The target was a twin-arginine translocation (Tat) pathway signal sequence protein from Halobacteria, possibly a single domain of it.

Target sequence: MDRRHYLATGATVLGAGLAGCFNTSDEEHARSAVDGIETELGVDLWDLEDDTFVVDFYTSRDRRADIRVVATAYAESVADGFDHDAAGWAVDEDDGEPVYSFDIDLEWAQAFNGGERSEDEYLDRIEETIENE

Starting minibinder: SEALRIAYRIVLEGADELAQAAVEKGMNKKQQRKARPRHFFPQRKKALAELRELGLEKELDKELWREIYQSHRAEVVRLYEEKKAQQ

In silico complex, binder last:
Amino acid sequence: MDRRHYLATGATVLGAGLAGCFNTSDEEHARSAVDGIETELGVDLWDLEDDTFVVDFYTSRDRRADIRVVATAYAESVADGFDHDAAGWAVDEDDGEPVYSFDIDLEWAQAFNGGERSEDEYLDRIEETIENE
Amino acid sequence: SEALRIAYRIVLEGADELAQAAVEKGMNKKQQRKARPRHFFPQRKKALAELRELGLEKELDKELWREIYQSHRAEVVRLYEEKKAQQ
Repeated sequence: MDRRHYLATGATVLGAGLAGCFNTSDEEHARSAVDGIETELGVDLWDLEDDTFVVDFYTSRDRRADIRVVATAYAESVADGFDHDAAGWAVDEDDGEPVYSFDIDLEWAQAFNGGERSEDEYLDRIEETIENE
Repeated sequence: SEALRIAYRIVLEGADELAQAAVEKGMNKKQQRKARPRHFFPQRKKALAELRELGLEKELDKELWREIYQSHRAEVVRLYEEKKAQQ
């Protein structure tokens, strides 16, 4: 009774370095940022508009506090792979009207995540983009 | 549903306003994005008032309002291209 016991057994654990990763969609990254914002602010609407993540939120009436909440939640999503710019619209909860807006360039969040800019420098840059409604 | 029909009717009027303004002023995509609040939020407020009078306001949750917003944006793009082609 001839038996050949050739077993090519590769128990290879393919590590995290996966190129392409799971196809974590832009929507999943955007929802992650929205979830982070919602820990402190009410979110009205959000979408991806021409490759820009847009979120409108109910203002706390403290502009810098609002921006800190939005900007840090967005930066965490960027650290996870989100590769879109962002824009925020502050809305008055009582009448639903826009109050102010701001922009966040992707590179600003990347510099903050990488330690090239402090949180204050990051927020200051965003505040330079404020437009009052 | 009737709530959706009312909301789309009212909100899409704002899409025509923005598309017309965008052609007239030569607005690029960023300028159109920044102008959208002035053409969407007033229409949503109007739609919500009408739905409230009809007892239908709660039939539209946040996910449906996001779909309405996405439809508004798509309609702006469509109308802008149509109006631009007529120049």

All structures and binding outcomes here were predicted by computation, and none was tested by experiment.

The first step changed the binder's phenylalanine 40 to isoleucine and lysine 62 to phenylalanine, for a predicted loss. Phe40 had rested against the target's Leu45, and Lys62 had hydrogen-bonded to the target backbone at Val43, which a phenylalanine side chain cannot do. The model could not place the variant reliably, so the cause stayed uncertain. The starting sequence remained the working design.

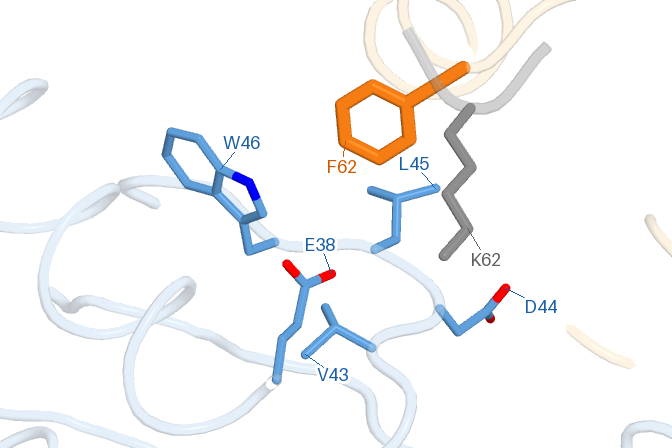
Lysine 62 to phenylalanine near target Val43 and Leu45, with the old side chain gray, the new one orange and target residues blue. Throughout, dashed lines are the polar contacts of just the one model drawn; a bond that most other predictions lack is treated as absent in the text.

Changing lysine 29 to tyrosine and arginine 73 to lysine made a far poorer predicted binder. Lys29 had only grazed the target's Asp50, whereas Arg73 had formed a salt bridge with its Asp47, hydrogen-bonded to its Leu48 backbone and leaned on its Glu49. Losing arginine's reach and broad guanidinium group was a plausible cause, but the substitutions came together and yielded no dependable complex to inspect.

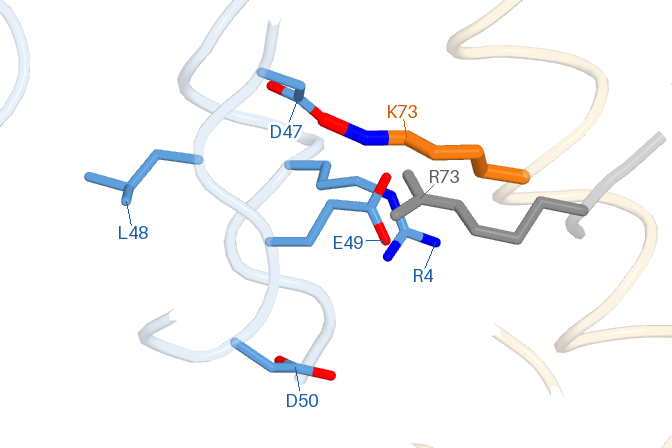
Arginine 73 to lysine, beside target Asp47, Leu48 and Glu49.

With phenylalanine 41 to serine and tyrosine 69 to asparagine, the design was less likely to bind, by the model. Phe41 had lain against the target's Asp56, Val91 and Pro98, while Tyr69 had covered its Leu45 and Asp47 and hydrogen-bonded to its Glu49. Small polar side chains probably could not replace that aromatic surface, though no trustworthy binding arrangement emerged to confirm it.

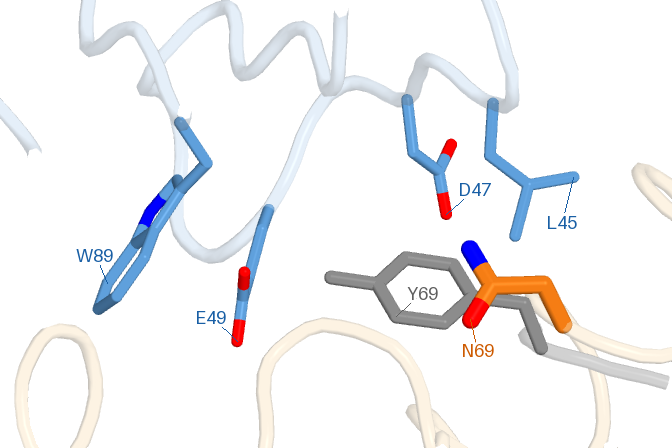
Tyrosine 69 to asparagine, with target Leu45, Asp47 and Glu49.

Next came aspartate 16 to glutamate and proline 37 to histidine, a large predicted gain. Position 16 had no lasting contact with the target before or after. Pro37 had simply touched the target's Trp89; His37 kept that contact and added hydrogen bonds to Trp89 and target Asp56. Nearby, the binder's Lys34 and Arg38 settled against Trp89, and Arg38 paired with target Glu131.

The contacts suggested histidine as the main contributor, and removing a proline may also have steadied the binder's third helix, but neither substitution was tried alone. Both entered the working design.

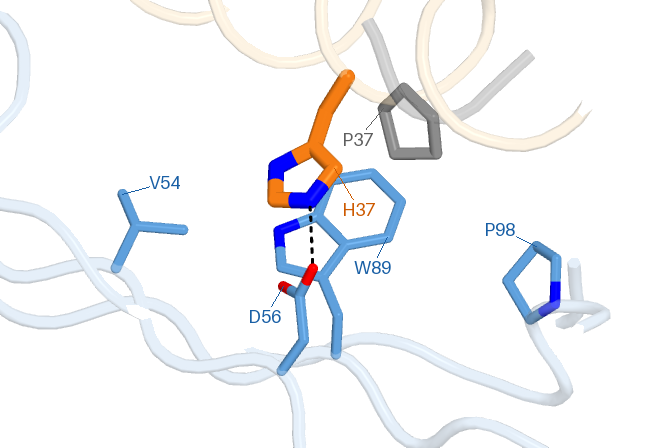
Proline 37 to histidine, next to target Asp56 and Trp89.

Arginine 36 to alanine, together with arginine 38 to lysine, gave a poorer predicted binder. Alanine gave up Arg36's salt bridges to the target's Glu49 and Asp50. Lys38 still reached target Trp89 and Glu131 but no longer Glu133, and the binder's Arg73 lost its hold on target Asp47 and Glu49. Reduced charge pairing across this acidic surface probably explained the loss.

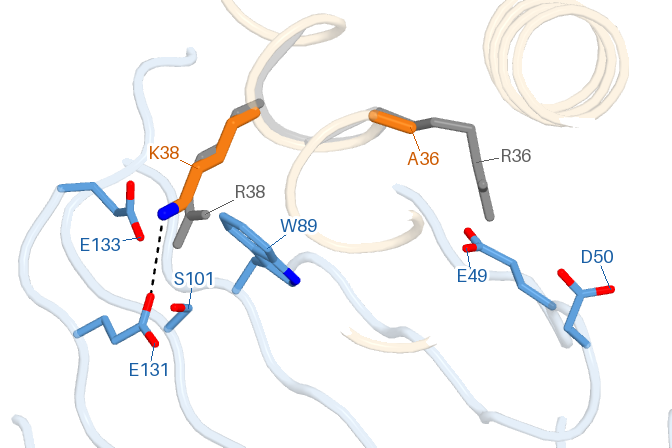
Arginine 36 to alanine and arginine 38 to lysine, with target Glu49, Asp50, Trp89, Glu131 and Glu133.

The substitution of glutamine 70 to histidine brought a predicted loss. Both side chains touched and hydrogen-bonded to the target's Asp47, so the local contacts did not explain it. The ring may have disturbed the wider fit: binder Tyr69 lost its packing against target Leu45 and Glu49, and binder His37 its hydrogen bond to target Trp89.

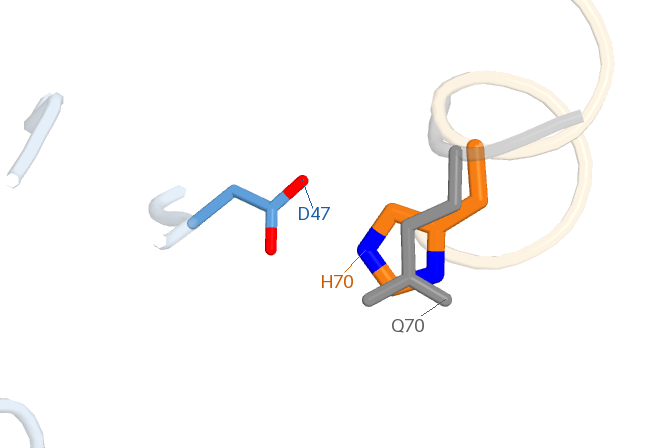
Glutamine 70 to histidine, facing target Asp47.

Changing arginine 33 to proline left the design much less likely to bind, by the model. Arg33 had stretched along the target's Glu49 and Thr52 and formed a salt bridge with its Asp103; proline kept only the Glu49 contact. Proline also lacks the backbone NH used in helical hydrogen bonding, so strain in the helix may have compounded the lost charge.

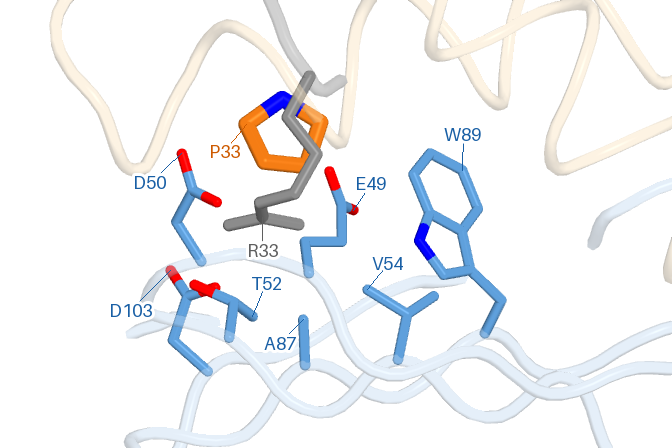
Arginine 33 to proline, among target Glu49, Thr52 and Asp103.

At the same position, arginine 33 to serine produced a predicted loss. Serine hydrogen-bonded to the target's Glu49 but reached neither its Thr52 nor its Asp103. The binder shifted, and its His37 lost the hydrogen bonds to target Asp56 and Trp89. Since serine also fell short, the long, charged side chain itself appeared to matter.

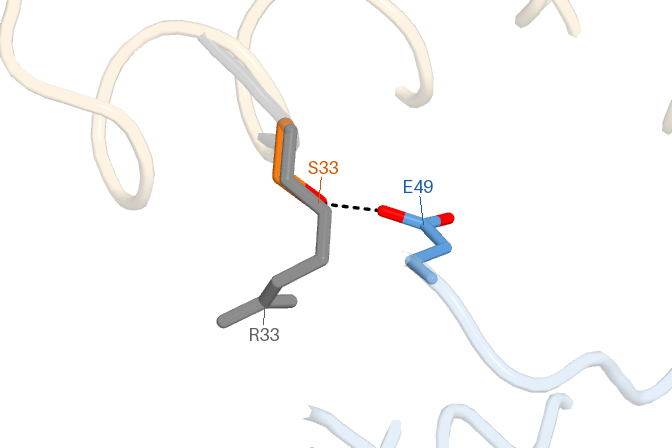
Arginine 33 to serine near target Glu49, with the old binder overlaid on the new pose.

Histidine 37 to arginine left predicted binding about level. Arginine traded histidine's hydrogen bonds for salt bridges to the target's Glu49 and Asp56, and lay against its Val54 and Trp89. Meanwhile, binder Phe41 slipped off target Val91, and binder Tyr69 off target Asp47. These changes seemed to cancel, and the working design kept histidine.

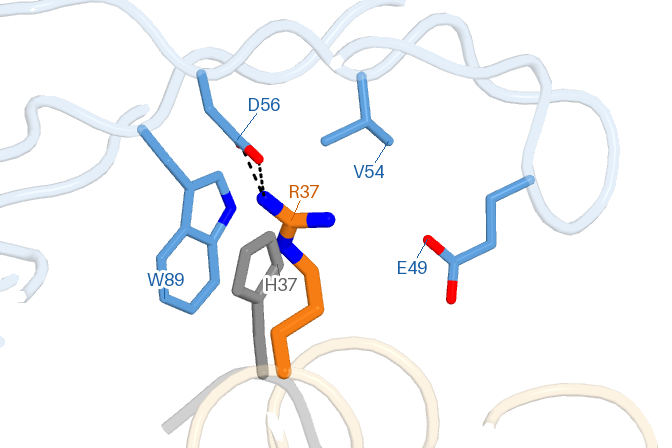
Histidine 37 to arginine, with target Glu49, Val54, Asp56 and Trp89.

The following step combined lysine 34 to isoleucine with lysine 45 to tyrosine, and the predicted loss was large. Ile34 still touched the target's Trp89 but could not keep the salt bridges to its Asp103 and Glu131. Tyr45 rested on the target loop at Asp95 and Gly96, where lysine had offered a backbone hydrogen bond and a salt bridge to Glu97. The binder moved, and its Arg33 and Arg38 lost salt bridges too. Nonpolar contact apparently could not stand in for charge pairing, though each substitution's share was unknown.

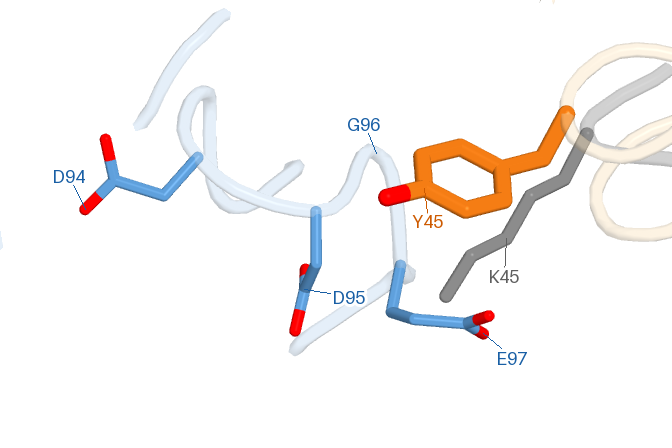
Lysine 45 to tyrosine, against target Asp95, Gly96 and Glu97.

Reversing a charge, arginine 66 to glutamate made a poorer predicted binder. Arg66 had bridged to the target's Glu27 and Asp47, and had both touched its Trp46 and hydrogen-bonded to that residue's backbone. Glutamate merely met target Leu45. Any relief from removing a positive charge near the target's Arg31 was seemingly outweighed.

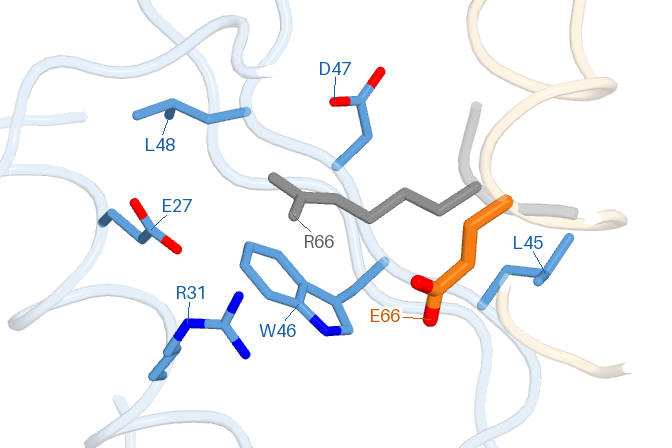
Arginine 66 to glutamate, with target Glu27, Arg31, Trp46 and Asp47.

Arginine 44 to lysine made a better predicted binder. Either residue formed a salt bridge with the target's Asp44, and nothing changed elsewhere, so the contacts did not account for the gain. The slimmer lysine may simply have fitted the space more easily. Lys44 was carried forward in the working design.

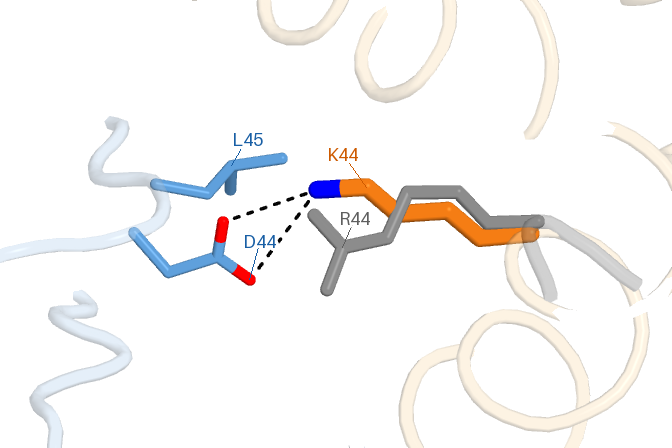
Arginine 44 to lysine, beside target Asp44 and Leu45.

On that background, histidine 37 to lysine made no appreciable difference to the prediction. Lysine laid its hydrocarbon stem against the target's Val54 and Trp89 and paired its charge with Asp56. Like arginine, it managed without a hydrogen bond to Trp89, suggesting that touching this ring while giving Asp56 a polar partner was enough. Histidine stayed.

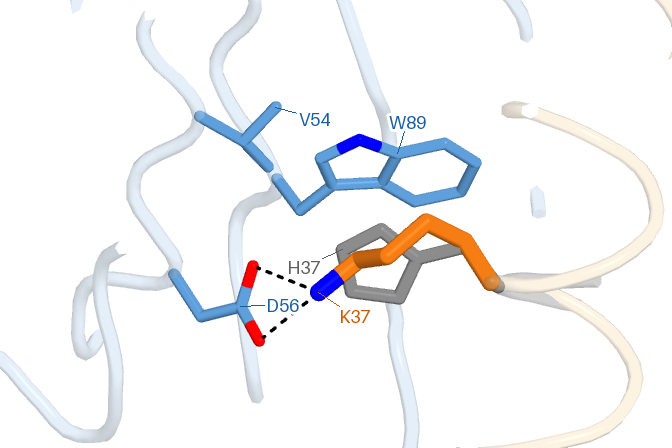
Histidine 37 to lysine, with target Val54, Asp56 and Trp89.

After tyrosine 69 to glutamate, the model rated the design less likely to bind. Tyrosine had spread over the target's Leu45, Asp47 and Glu49 and hydrogen-bonded to Glu49. Glutamate removed that cover and put a negative charge near target Glu49 and Asp56, probably adding repulsion. A new contact between binder Trp65 and target Leu45 did not make up the difference.

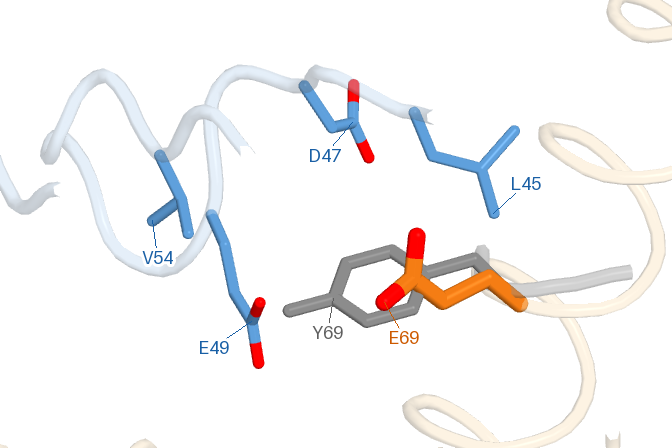
Tyrosine 69 to glutamate, over target Leu45, Asp47 and Glu49.

Leucine 12 to phenylalanine and histidine 37 to phenylalanine together caused a large predicted loss. Neither residue at position 12 engaged the target consistently. Phe37 touched the target's Asp56 and Trp89 but could not hydrogen-bond to them, and binder Phe41 lost contact with Trp89. Covering a carboxylate with a nonpolar ring may have been costly, although an effect of Phe12 on the binder's fold could not be excluded.

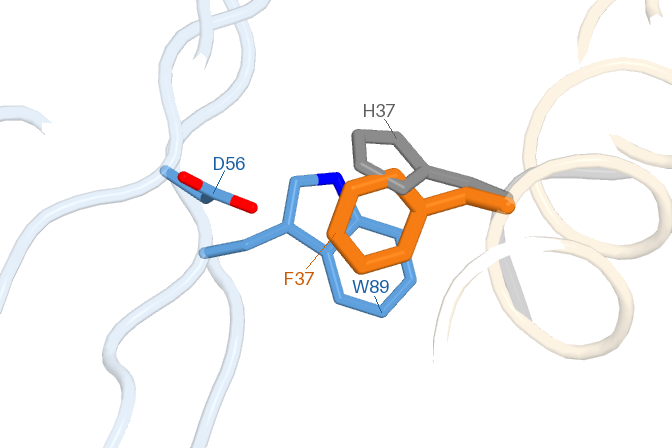
Histidine 37 to phenylalanine by target Asp56 and Trp89, with the old binder overlaid on the new pose.

Lysine 62 to arginine was roughly neutral in the model. Arginine preserved the hydrogen bond to the target's Val43 backbone, added a salt bridge to its Glu38 and touched its Asp44 and Leu45. The extra contacts may only have repaid the cost of immobilizing and dehydrating the side chain. The working design retained lysine.

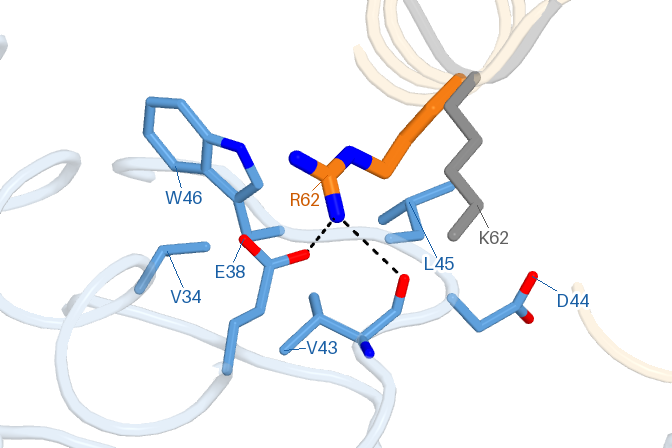
Lysine 62 to arginine, with target Glu38, Val43, Asp44 and Leu45.

Pairing lysine 29 to glutamine with lysine 30 to methionine left the design about as likely to bind, by the model. Position 29 made no persistent contact either way, and Met30 dropped a salt bridge to the target's Asp103. That bridge may have been dispensable because binder Arg33 and Lys34 also served Asp103, or offset by a new one between binder Glu63 and target Arg31. Neither substitution was kept.

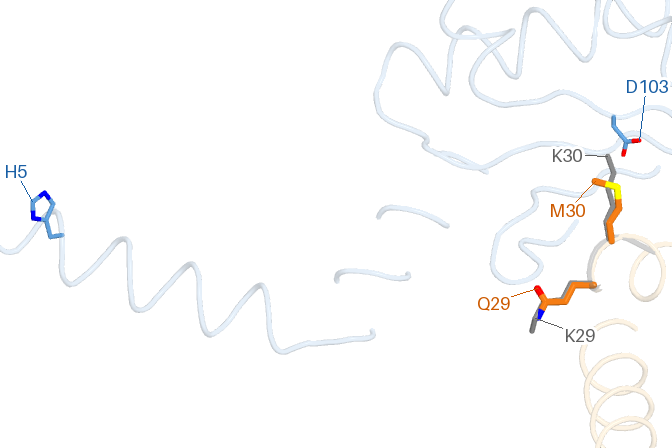
Lysine 29 to glutamine and lysine 30 to methionine, with target His5 and Asp103.

With lysine 45 to asparagine, predicted binding was essentially unchanged. The salt bridge to the target's Glu97 became a hydrogen bond, and asparagine also bonded to the target backbone at Asp95 and Gly96. This loop therefore seemed to accept a neutral polar partner as readily as a charged one. Lys45 remained in place.

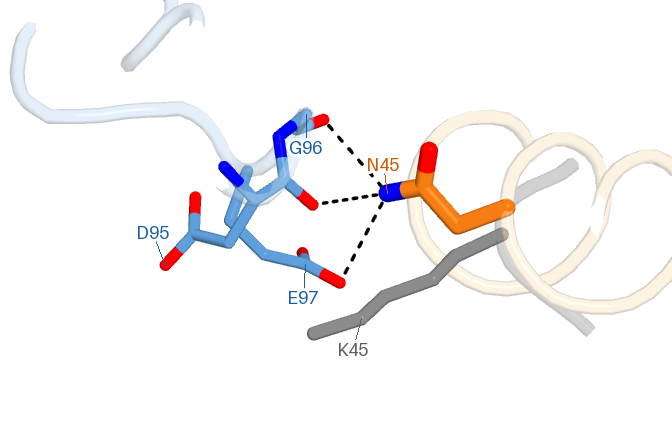
Lysine 45 to asparagine, alongside target Asp95, Gly96 and Glu97.

Phenylalanine 41 to tyrosine resulted in a predicted loss. The ring still met the target's Asp56, Val91 and Pro98, and the new hydroxyl hydrogen-bonded to its Asp44 and Asp56. However, contact with target Trp89 disappeared, as did binder His37's hydrogen bond to it. Accommodating the hydroxyl may have drawn the ring out of a better seat.

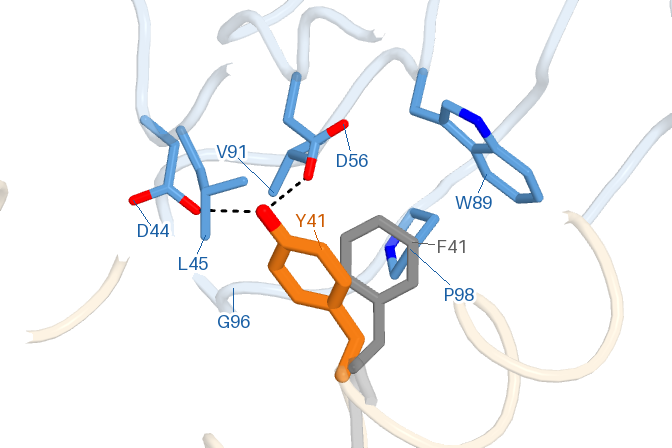
Phenylalanine 41 to tyrosine, among target Asp44, Asp56, Trp89, Val91 and Pro98.

The best design overall carried aspartate 16 to glutamate, proline 37 to histidine and arginine 44 to lysine. It was a far better predicted binder than the start, with a confidently modelled interface.

Final sequence: SEALRIAYRIVLEGAEELAQAAVEKGMNKKQQRKARHRHFFPQKKKALAELRELGLEKELDKELWREIYQSHRAEVVRLYEEKKAQQ

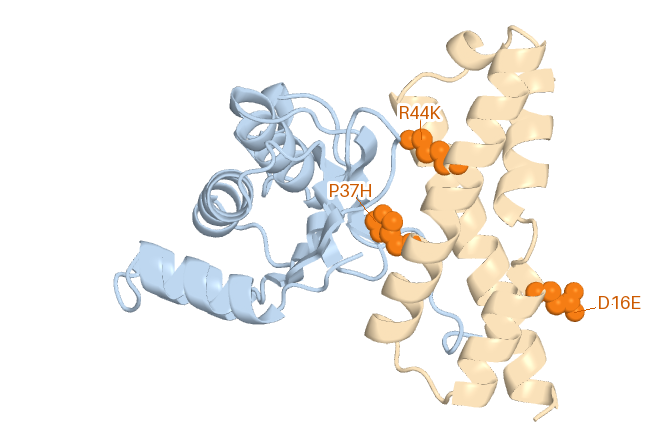
The whole final complex, with the target pale blue, the binder pale orange and side chains that differ from the start as orange spheres.

Taken together, the predictions favored a binder whose third and fourth helices met this acidic target with positive charges and well-seated aromatic rings. On the third helix, they favored arginine at 33, phenylalanine at 41 and lysine over arginine at 44. Position 37 did best with histidine, lysine or arginine, each able to touch the target's Trp89 while bonding to its Asp56. Basic residues at 34, 36 and 38 also appeared useful, on the evidence of paired substitutions. On the fourth helix, the model preferred Arg66, Tyr69, Gln70 and probably Arg73, gathered along the target strand from Leu45 to Glu49.

Binder positions 29 and 30 were more forgiving, 45 accepted asparagine and 62 accepted arginine. The predictions argued against proline or serine at 33, negative charge at 66 or 69, tyrosine at 41 and histidine at 70. Less certainly, they also disfavored hydrophobic replacements at 34, 37 and 45, where the target's carboxylates seemed to need polar partners.